Interviewer: The target is the CdiI immunity protein domain-containing protein from Luteimicrobium.

Target sequence: METLLYLAETYFHQDWDLNAPTPVGVLEEFSRSETAETVASLRSDVEAILAGDLTEDQLRNLWLRQGRSDWDPTRHGWATFRDWFDSILRALP

Starting nanobody, numbered sequentially along the chain: QVQLVESGGGLVQAGDSLRLSCAASGRLLRYNVIGWFRQALGKEREFVAVIRLFNGGTYYTDSVKGRFTISRDNAKNTVYLQMNSLKPEDTAVYYCARVRGPSRALIGRPSAADYWGQGTQVTVSS

Predicted complex (target, then binder):
């Protein structure tokens, strides 16, 4: 989960929109800015999450508490945290 | 909180090498992005190099590629800038800084830095 927490803390902070105008744009900026190994590590982390049985409350805590993100996807057009993690996977090359 | 102190500046001849150090007080977090910026007299502060402590990834401004190397010594809690083949146009005060994120959209902007060192003077005579 190390790379997911890195994404949450360092790309999706209070000033996340300095990276790009949209959250999906921020994911694209991650892929452009990081090494192929780091991008693959994020894909692996998200795949493990989506294959698992974590509740929405556990996924919320993973992103907002453990990852320390200041950006809540469920207030920005994603119905659930699982939908958000699904979007992350789809945005990766 | 992190406080940054630069050292290693000085007067050198064109073609010489110099190594700058950025010592952090407190522990550098594995997610920090540390950069070097420089400011020549009468000019604005400009980006030189960054290192992403998470994975060691680096990025350089074009004018220093191949001549400067940014690196980290985890044991000493220190980031270095090795400057080779110095030119008079490299003369500046060099600042170590923490950047608010690792993206290319942020790392080239002095306004994206949230903690600055006090600076160290590098003067390269012809």

Designer: Every structure and binding effect here is computed rather than measured.

Interviewer: If L106M is made in the binder's CDR3, does predicted binding suffer?

Designer: No, it improves greatly, and this mutant becomes the running best. Leu106 rests against the target's Leu18, whereas methionine only grazes Leu18 and Asn19. Elsewhere, the binder's Tyr31 gains hydrogen bonds and its Arg100 loses a salt bridge. The flexible methionine may let the loops settle differently, but the local contacts don't explain the gain.

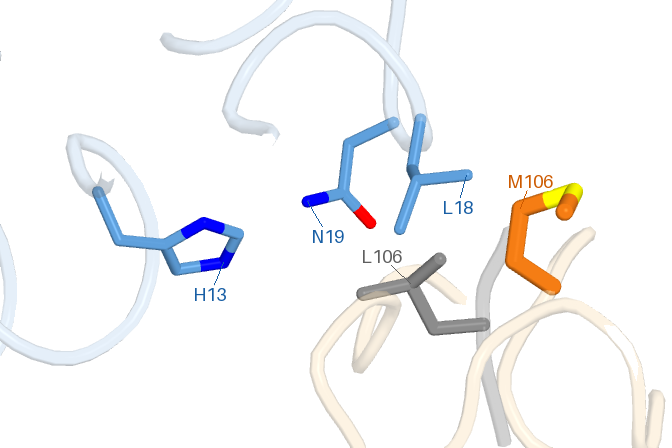
L106M near the target's His13, Leu18 and Asn19, with the old side chain gray, the new one orange and target residues blue. Each close-up shows one of several predicted models, with close polar atoms joined by dashes; the text counts only contacts that most of the models share.

Interviewer: Claim: R30A+M106L and the running best bind about equally. True or false?

Designer: False; predicted binding is far worse. In CDR1, alanine gives up Arg30's salt bridge to the target's Glu2, while the restored leucine lies against the target's Leu18 and Asn19. Undoing the methionine could be enough to account for the drop.

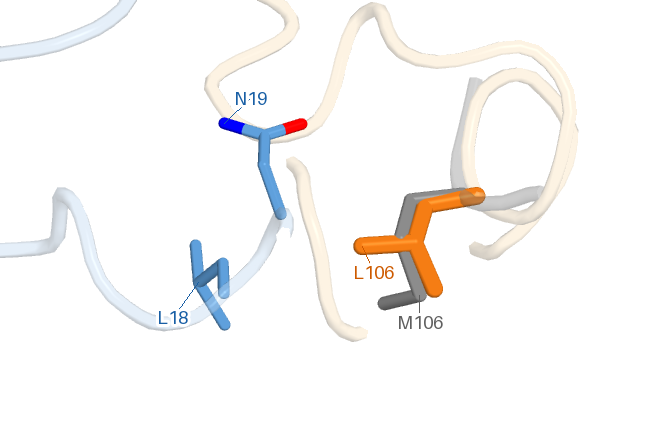
M106L beside the target's Leu18 and Asn19.

Interviewer: Compared with the running best, does Y31F+R52K improve binding?

Designer: No, predicted binding is on a par, so neither mutation is kept. Phe31 loses tyrosine's hydrogen bonds but still covers the target's Leu5, Tyr6 and Glu9. In CDR2, Lys52 preserves arginine's salt bridge to the target's Glu34. Keeping the ring and the charge may be why little changes.

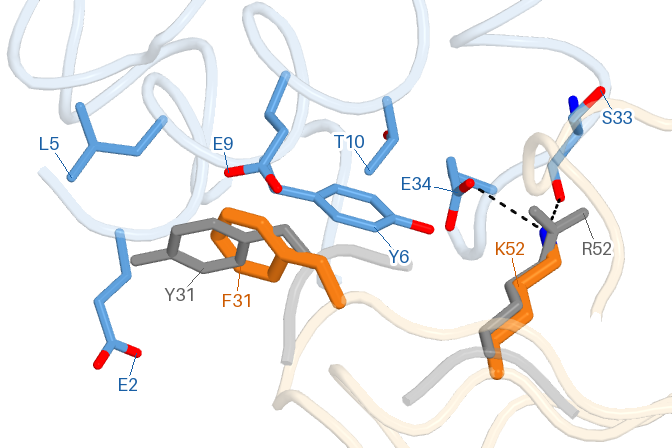
Y31F+R52K with the target's Glu2, Leu5, Tyr6, Glu9, Thr10, Ser33 and Glu34.

Interviewer: Up, down or flat: how does R30H+Y31S affect binding?

Designer: Flat in the prediction, so the running best stands. His30 loses the salt bridge to the target's Glu2. Ser31 gives up the target's Glu2 and Leu5, but hydrogen-bonds to Glu9 and keeps its backbone bond to Thr10. Apparently neither that salt bridge nor the ring is indispensable.

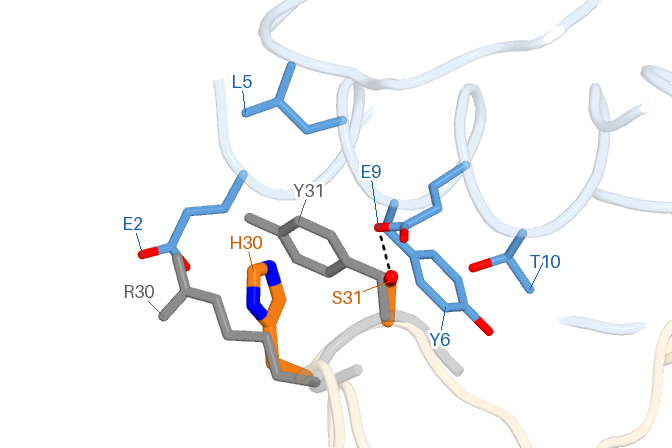
R30H+Y31S with the target's Glu2, Leu5, Tyr6, Glu9 and Thr10.

Interviewer: If R104P is made in CDR3, does binding suffer?

Designer: Yes, badly in the prediction, which finds no reliable placement for the binder. Arg104 lies against the target's Arg32 and hydrogen-bonds through its backbone to Ser33. Proline has no amide hydrogen and restricts the backbone, so it may disrupt that bond or the loop's shape.

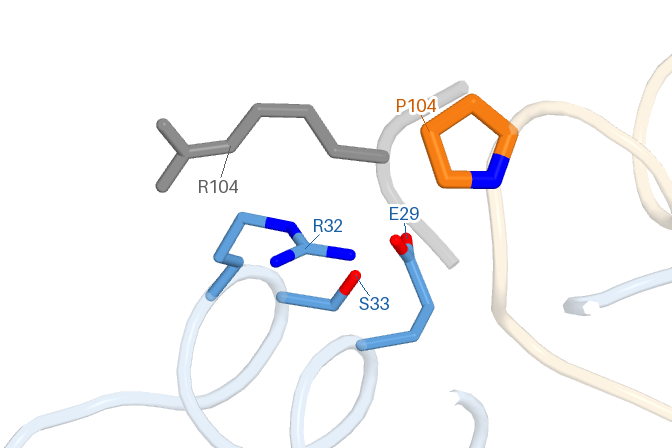
R104P near the target's Glu29, Arg32 and Ser33.

Interviewer: Claim: Y31F+G57Q binds about as well as the running best. True or false?

Designer: False; it is predicted to bind better and becomes the running best. Phe31 drops the hydrogen bond to the target's Glu2 but retains the other contacts. In CDR2, Gln57 brushes the target's Ser33, Glu34 and Thr35, where glycine makes no steady contact. The binder's Arg52 and Tyr59 gain hydrogen bonds to the target's Tyr11 and Ser33 backbone, respectively. Neither mutation can be credited alone.

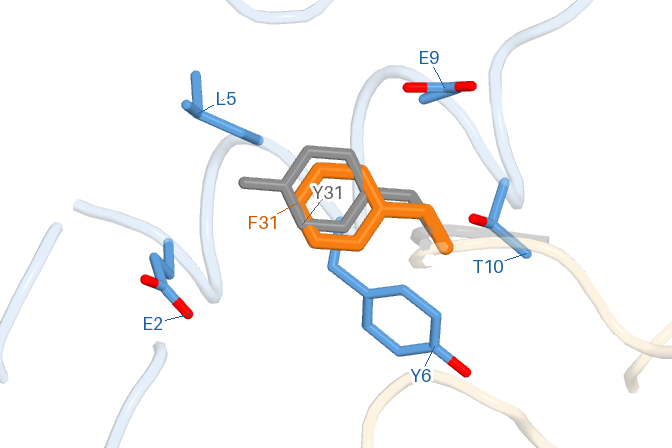
Y31F against the target's Glu2, Leu5, Tyr6, Glu9 and Thr10.

Interviewer: Does V33S+F54Y improve on the running best?

Designer: No, predicted binding declines sharply. In CDR1, Ser33 loses valine's light contact with the target's Thr10. In CDR2, Phe54 sits against the target's Glu2, Thr3 and Tyr6, and tyrosine turns the Thr3 contact into a hydrogen bond. However, the binder's Phe31 and Arg52 lose the bonds to the target's Thr10 and Tyr11. Either added hydroxyl might disturb the fit.

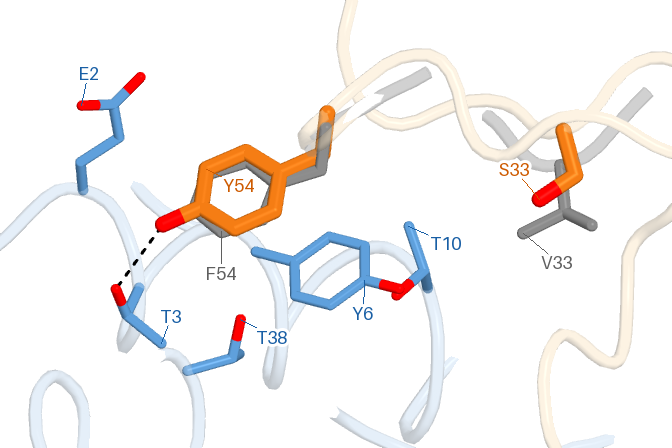
V33S+F54Y with the target's Glu2, Thr3, Tyr6, Thr10 and Thr38.

Interviewer: Up, down or flat for R52H+R100G?

Designer: Far down in the prediction, with no dependable binding position. Arg52 bonds to the target's Tyr11, Ser33 and Glu34, and Arg100 in CDR3 engages the target's His13 and Asp15. Both form salt bridges, which a shorter, mostly neutral histidine and a bare glycine are unlikely to replace.

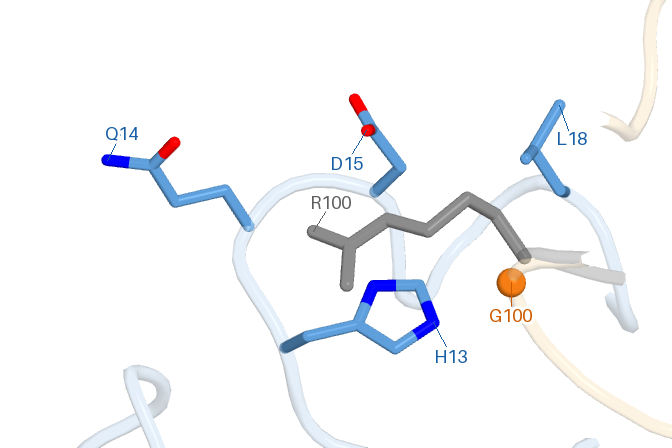
R100G near the target's His13, Gln14, Asp15 and Leu18, with the mutant laid onto the earlier design's pose.

Interviewer: With R52K+S103V, would binding suffer?

Designer: Yes, heavily, as modelled. Lys52 keeps the bonds to the target's Ser33 and Glu34 but loses Tyr11. In CDR3, Ser103 hydrogen-bonds to the target's Asn19 through both backbone and side chain and touches Glu29, whereas valine makes no lasting contact. Since R52K is tolerated alongside Y31F earlier, valine is the likelier cause.

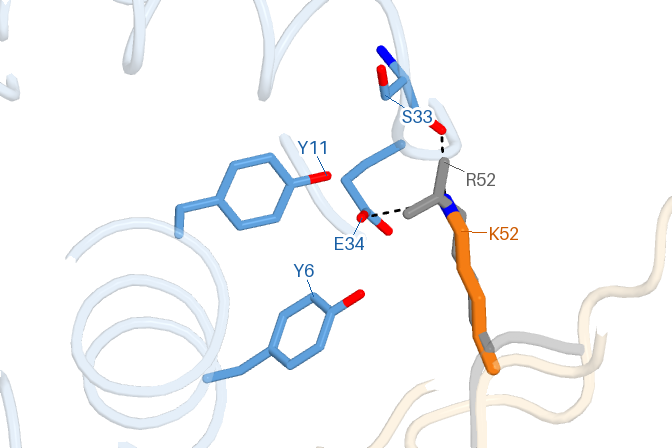
R52K with the target's Tyr6, Tyr11, Ser33 and Glu34.

Interviewer: Claim: R100K+G101K and the running best bind about equally. True or false?

Designer: False; the mutant is predicted to bind far worse. Lys100 maintains the links to the target's His13 and Asp15. Lys101 presses against the target's Leu18, which glycine only skims, and the binder's Ser103 loses its hydrogen bonds to the target's Asn19. Extra bulk at 101 may push the loop out of position, though the mutations aren't separated.

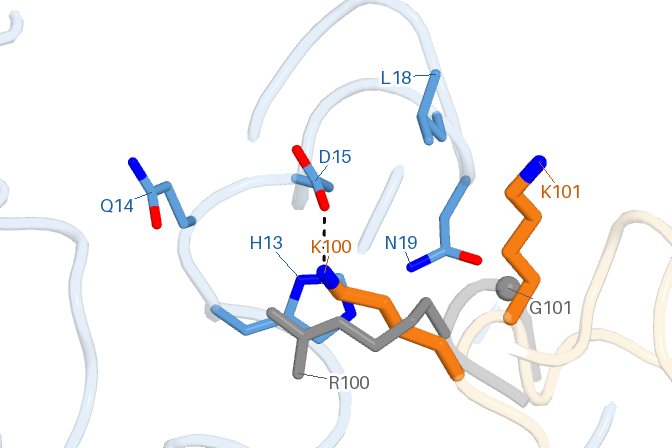
R100K+G101K with the target's His13, Gln14, Asp15, Leu18 and Asn19.

Interviewer: Does S103V alone bind better than the running best?

Designer: No, predicted binding falls steeply, and the binder's placement becomes uncertain. Valine is branched and lacks the hydroxyl that serine offers the target's Asn19. This isolates position 103 and suggests that it needs a small polar side chain.

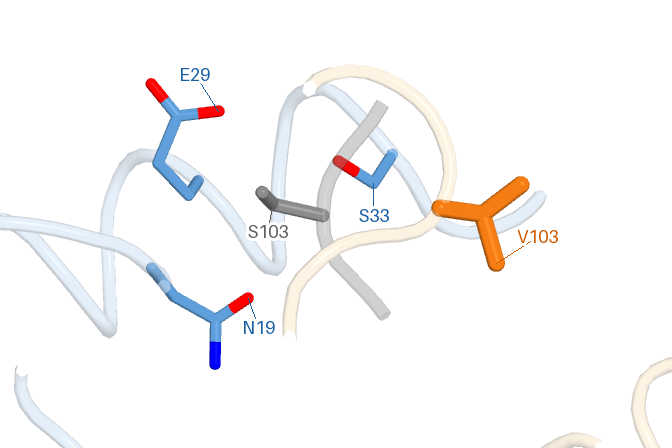
S103V near the target's Asn19, Glu29 and Ser33, with the mutant laid onto the earlier design's pose.

Interviewer: Up, down or flat: what does R100W+S103D do?

Designer: Down, by a large predicted margin, and no trustworthy complex emerges. Tryptophan cannot reproduce Arg100's salt bridge to the target's Asp15. Aspartate is polar, but it would put a negative charge where Ser103 touches the target's Glu29. Either could be responsible.

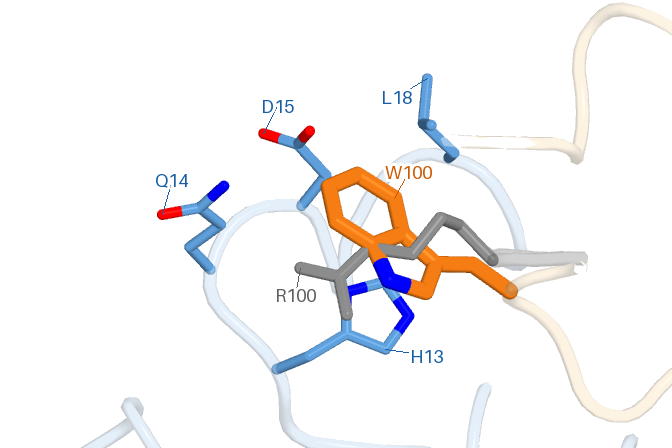
R100W near the target's His13, Gln14, Asp15 and Leu18.

Interviewer: If F54T is made, does binding suffer?

Designer: Yes, it is predicted to suffer greatly. Threonine loses the ring's contacts with the target's Glu2, Thr3 and Tyr6 and only just reaches Thr35. The binder shifts, and its Phe31 loses contacts with the target's Leu5 and Glu9 and the backbone bond to Thr10. The broad ring at 54 seems to anchor the binder against this helix.

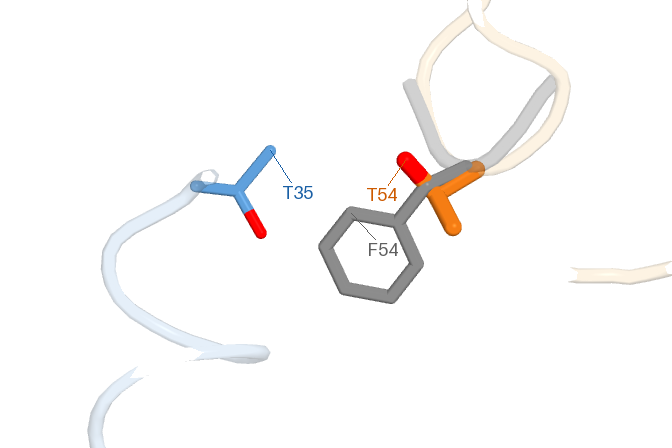
F54T near the target's Thr35, with the old binder laid onto the new pose.

Interviewer: Claim: R52L+M106H binds about as well as the running best. True or false?

Designer: False; predicted binding is far worse, with no clear docking position. Leucine can supply neither Arg52's hydrogen bonds nor its salt bridge to the target's Glu34. Histidine swaps flexible Met106 for a polar ring near the target's Leu18 and Asn19. Their separate costs are unknown.

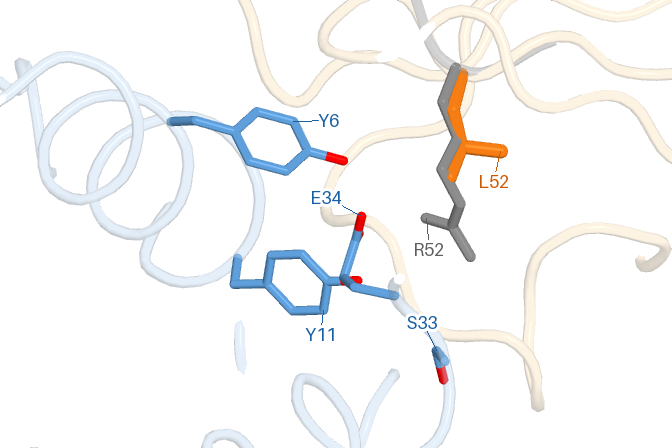
R52L near the target's Tyr6, Tyr11, Ser33 and Glu34, with the mutant laid onto the earlier design's pose.

Interviewer: Compared with the running best, does L29S+R104S improve binding?

Designer: Yes, predicted binding improves, and it becomes the running best. In CDR1, Leu29 has no steady contact, but serine hydrogen-bonds to the target's Glu9. Ser104 keeps the backbone bond to the target's Ser33 and adds one through its hydroxyl. The binder's Arg27 also stops sitting close to the target's like-charged Arg68. Together these may outweigh losses such as the bond from the binder's Arg52 to the target's Tyr11.

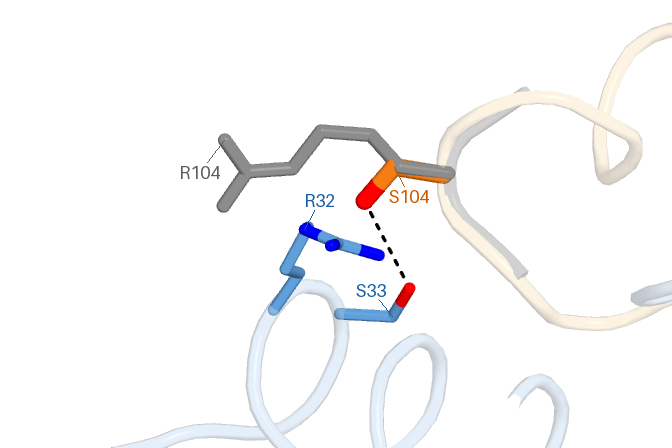
R104S beside the target's Arg32 and Ser33.

Interviewer: Up, down or flat for P102R in CDR3?

Designer: Sharply down, as computed. Pro102 nestles against the target's Tyr11. Arginine keeps that contact, reaches Thr10 and forms a backbone bond to Asn19, but the binder's Ser103 loses its side-chain bond to that asparagine. Proline's rigidity may hold the loop in a shape that matters more than the added contacts.

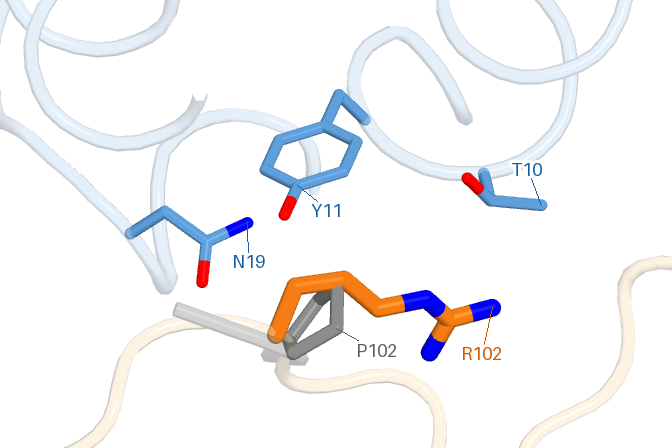
P102R with the target's Thr10, Tyr11 and Asn19.

Interviewer: Would S29N+N32R, both in CDR1, make binding suffer?

Designer: Yes, severely in the prediction. Asn29 still hydrogen-bonds to the target's Glu9, and Arg32 forms a salt bridge to that glutamate, which Asn32 hardly reaches. These contacts look favorable and don't explain the decline.

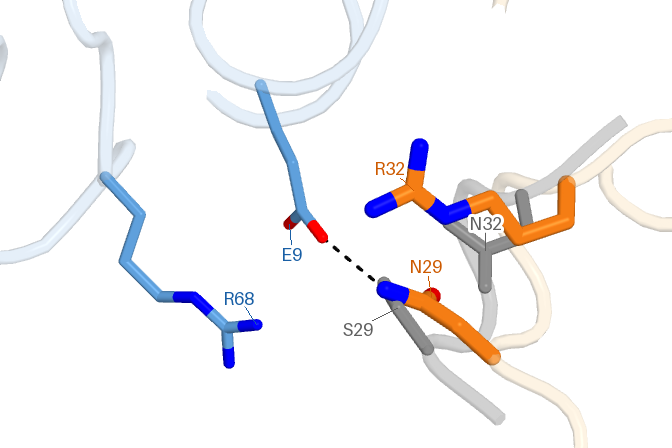
S29N+N32R with the target's Glu9 and Arg68.

Interviewer: Claim: S29Y+S103L and the running best bind about equally. True or false?

Designer: False; predicted binding is far worse, and the binder's position is unresolved. Bulky tyrosine replaces the serine bonded to the target's Glu9, and leucine removes the hydroxyl bonded to the target's Asn19. The result fits the other substitutions at 103, though tyrosine may contribute.

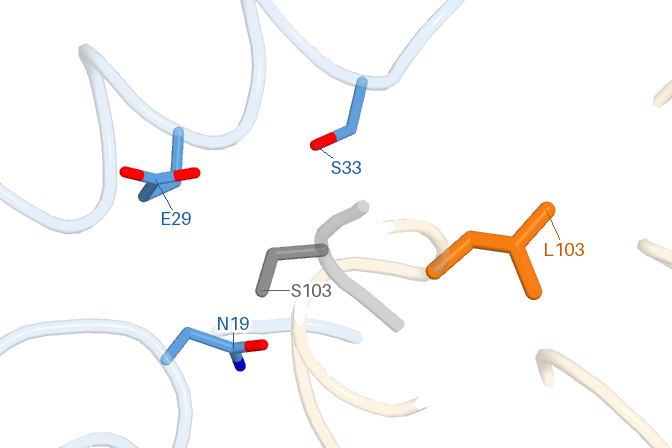
S103L near the target's Asn19, Glu29 and Ser33, with the mutant laid onto the earlier design's pose.

Interviewer: Which design is best overall?

Designer: The one carrying L29S+Y31F+G57Q+R104S+L106M. It is predicted to bind far better than the start, with a confidently modelled interface.

Final sequence: QVQLVESGGGLVQAGDSLRLSCAASGRLSRFNVIGWFRQALGKEREFVAVIRLFNGQTYYTDSVKGRFTISRDNAKNTVYLQMNSLKPEDTAVYYCARVRGPSSAMIGRPSAADYWGQGTQVTVSS

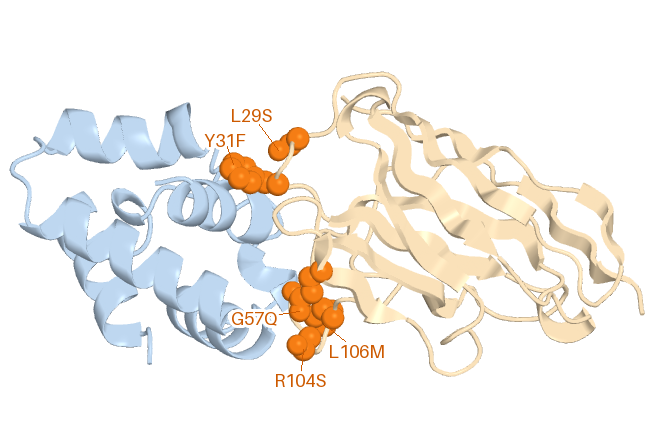
The final complex, with the target pale blue, the binder pale orange and side chains that differ from the start shown as orange spheres.

Interviewer: What does this target want from a binder?

Designer: The predictions favor phenylalanine at binder position 54, against the target's Glu2, Thr3 and Tyr6, and a long positive side chain at 52, facing the target's Glu34. In CDR3 they favor Pro102 against the target's Tyr11, Ser103 bonded to Asn19, and a backbone at 104 able to bond to Ser33. Methionine is preferred to leucine at 106. Arg100, beside the target's His13, and Gly101 look worth keeping, though they only change in paired mutations.

The serines at 29 and 104 help as a pair, as do Phe31 and Gln57, while positions 30 and 31 appear fairly tolerant. The predictions argue against threonine at 54, arginine at 102, proline at 104, and hydrophobic or acidic replacements at 103. An added hydrogen bond or salt bridge does not by itself improve predicted binding; preserving the fit of the loops appears to matter more.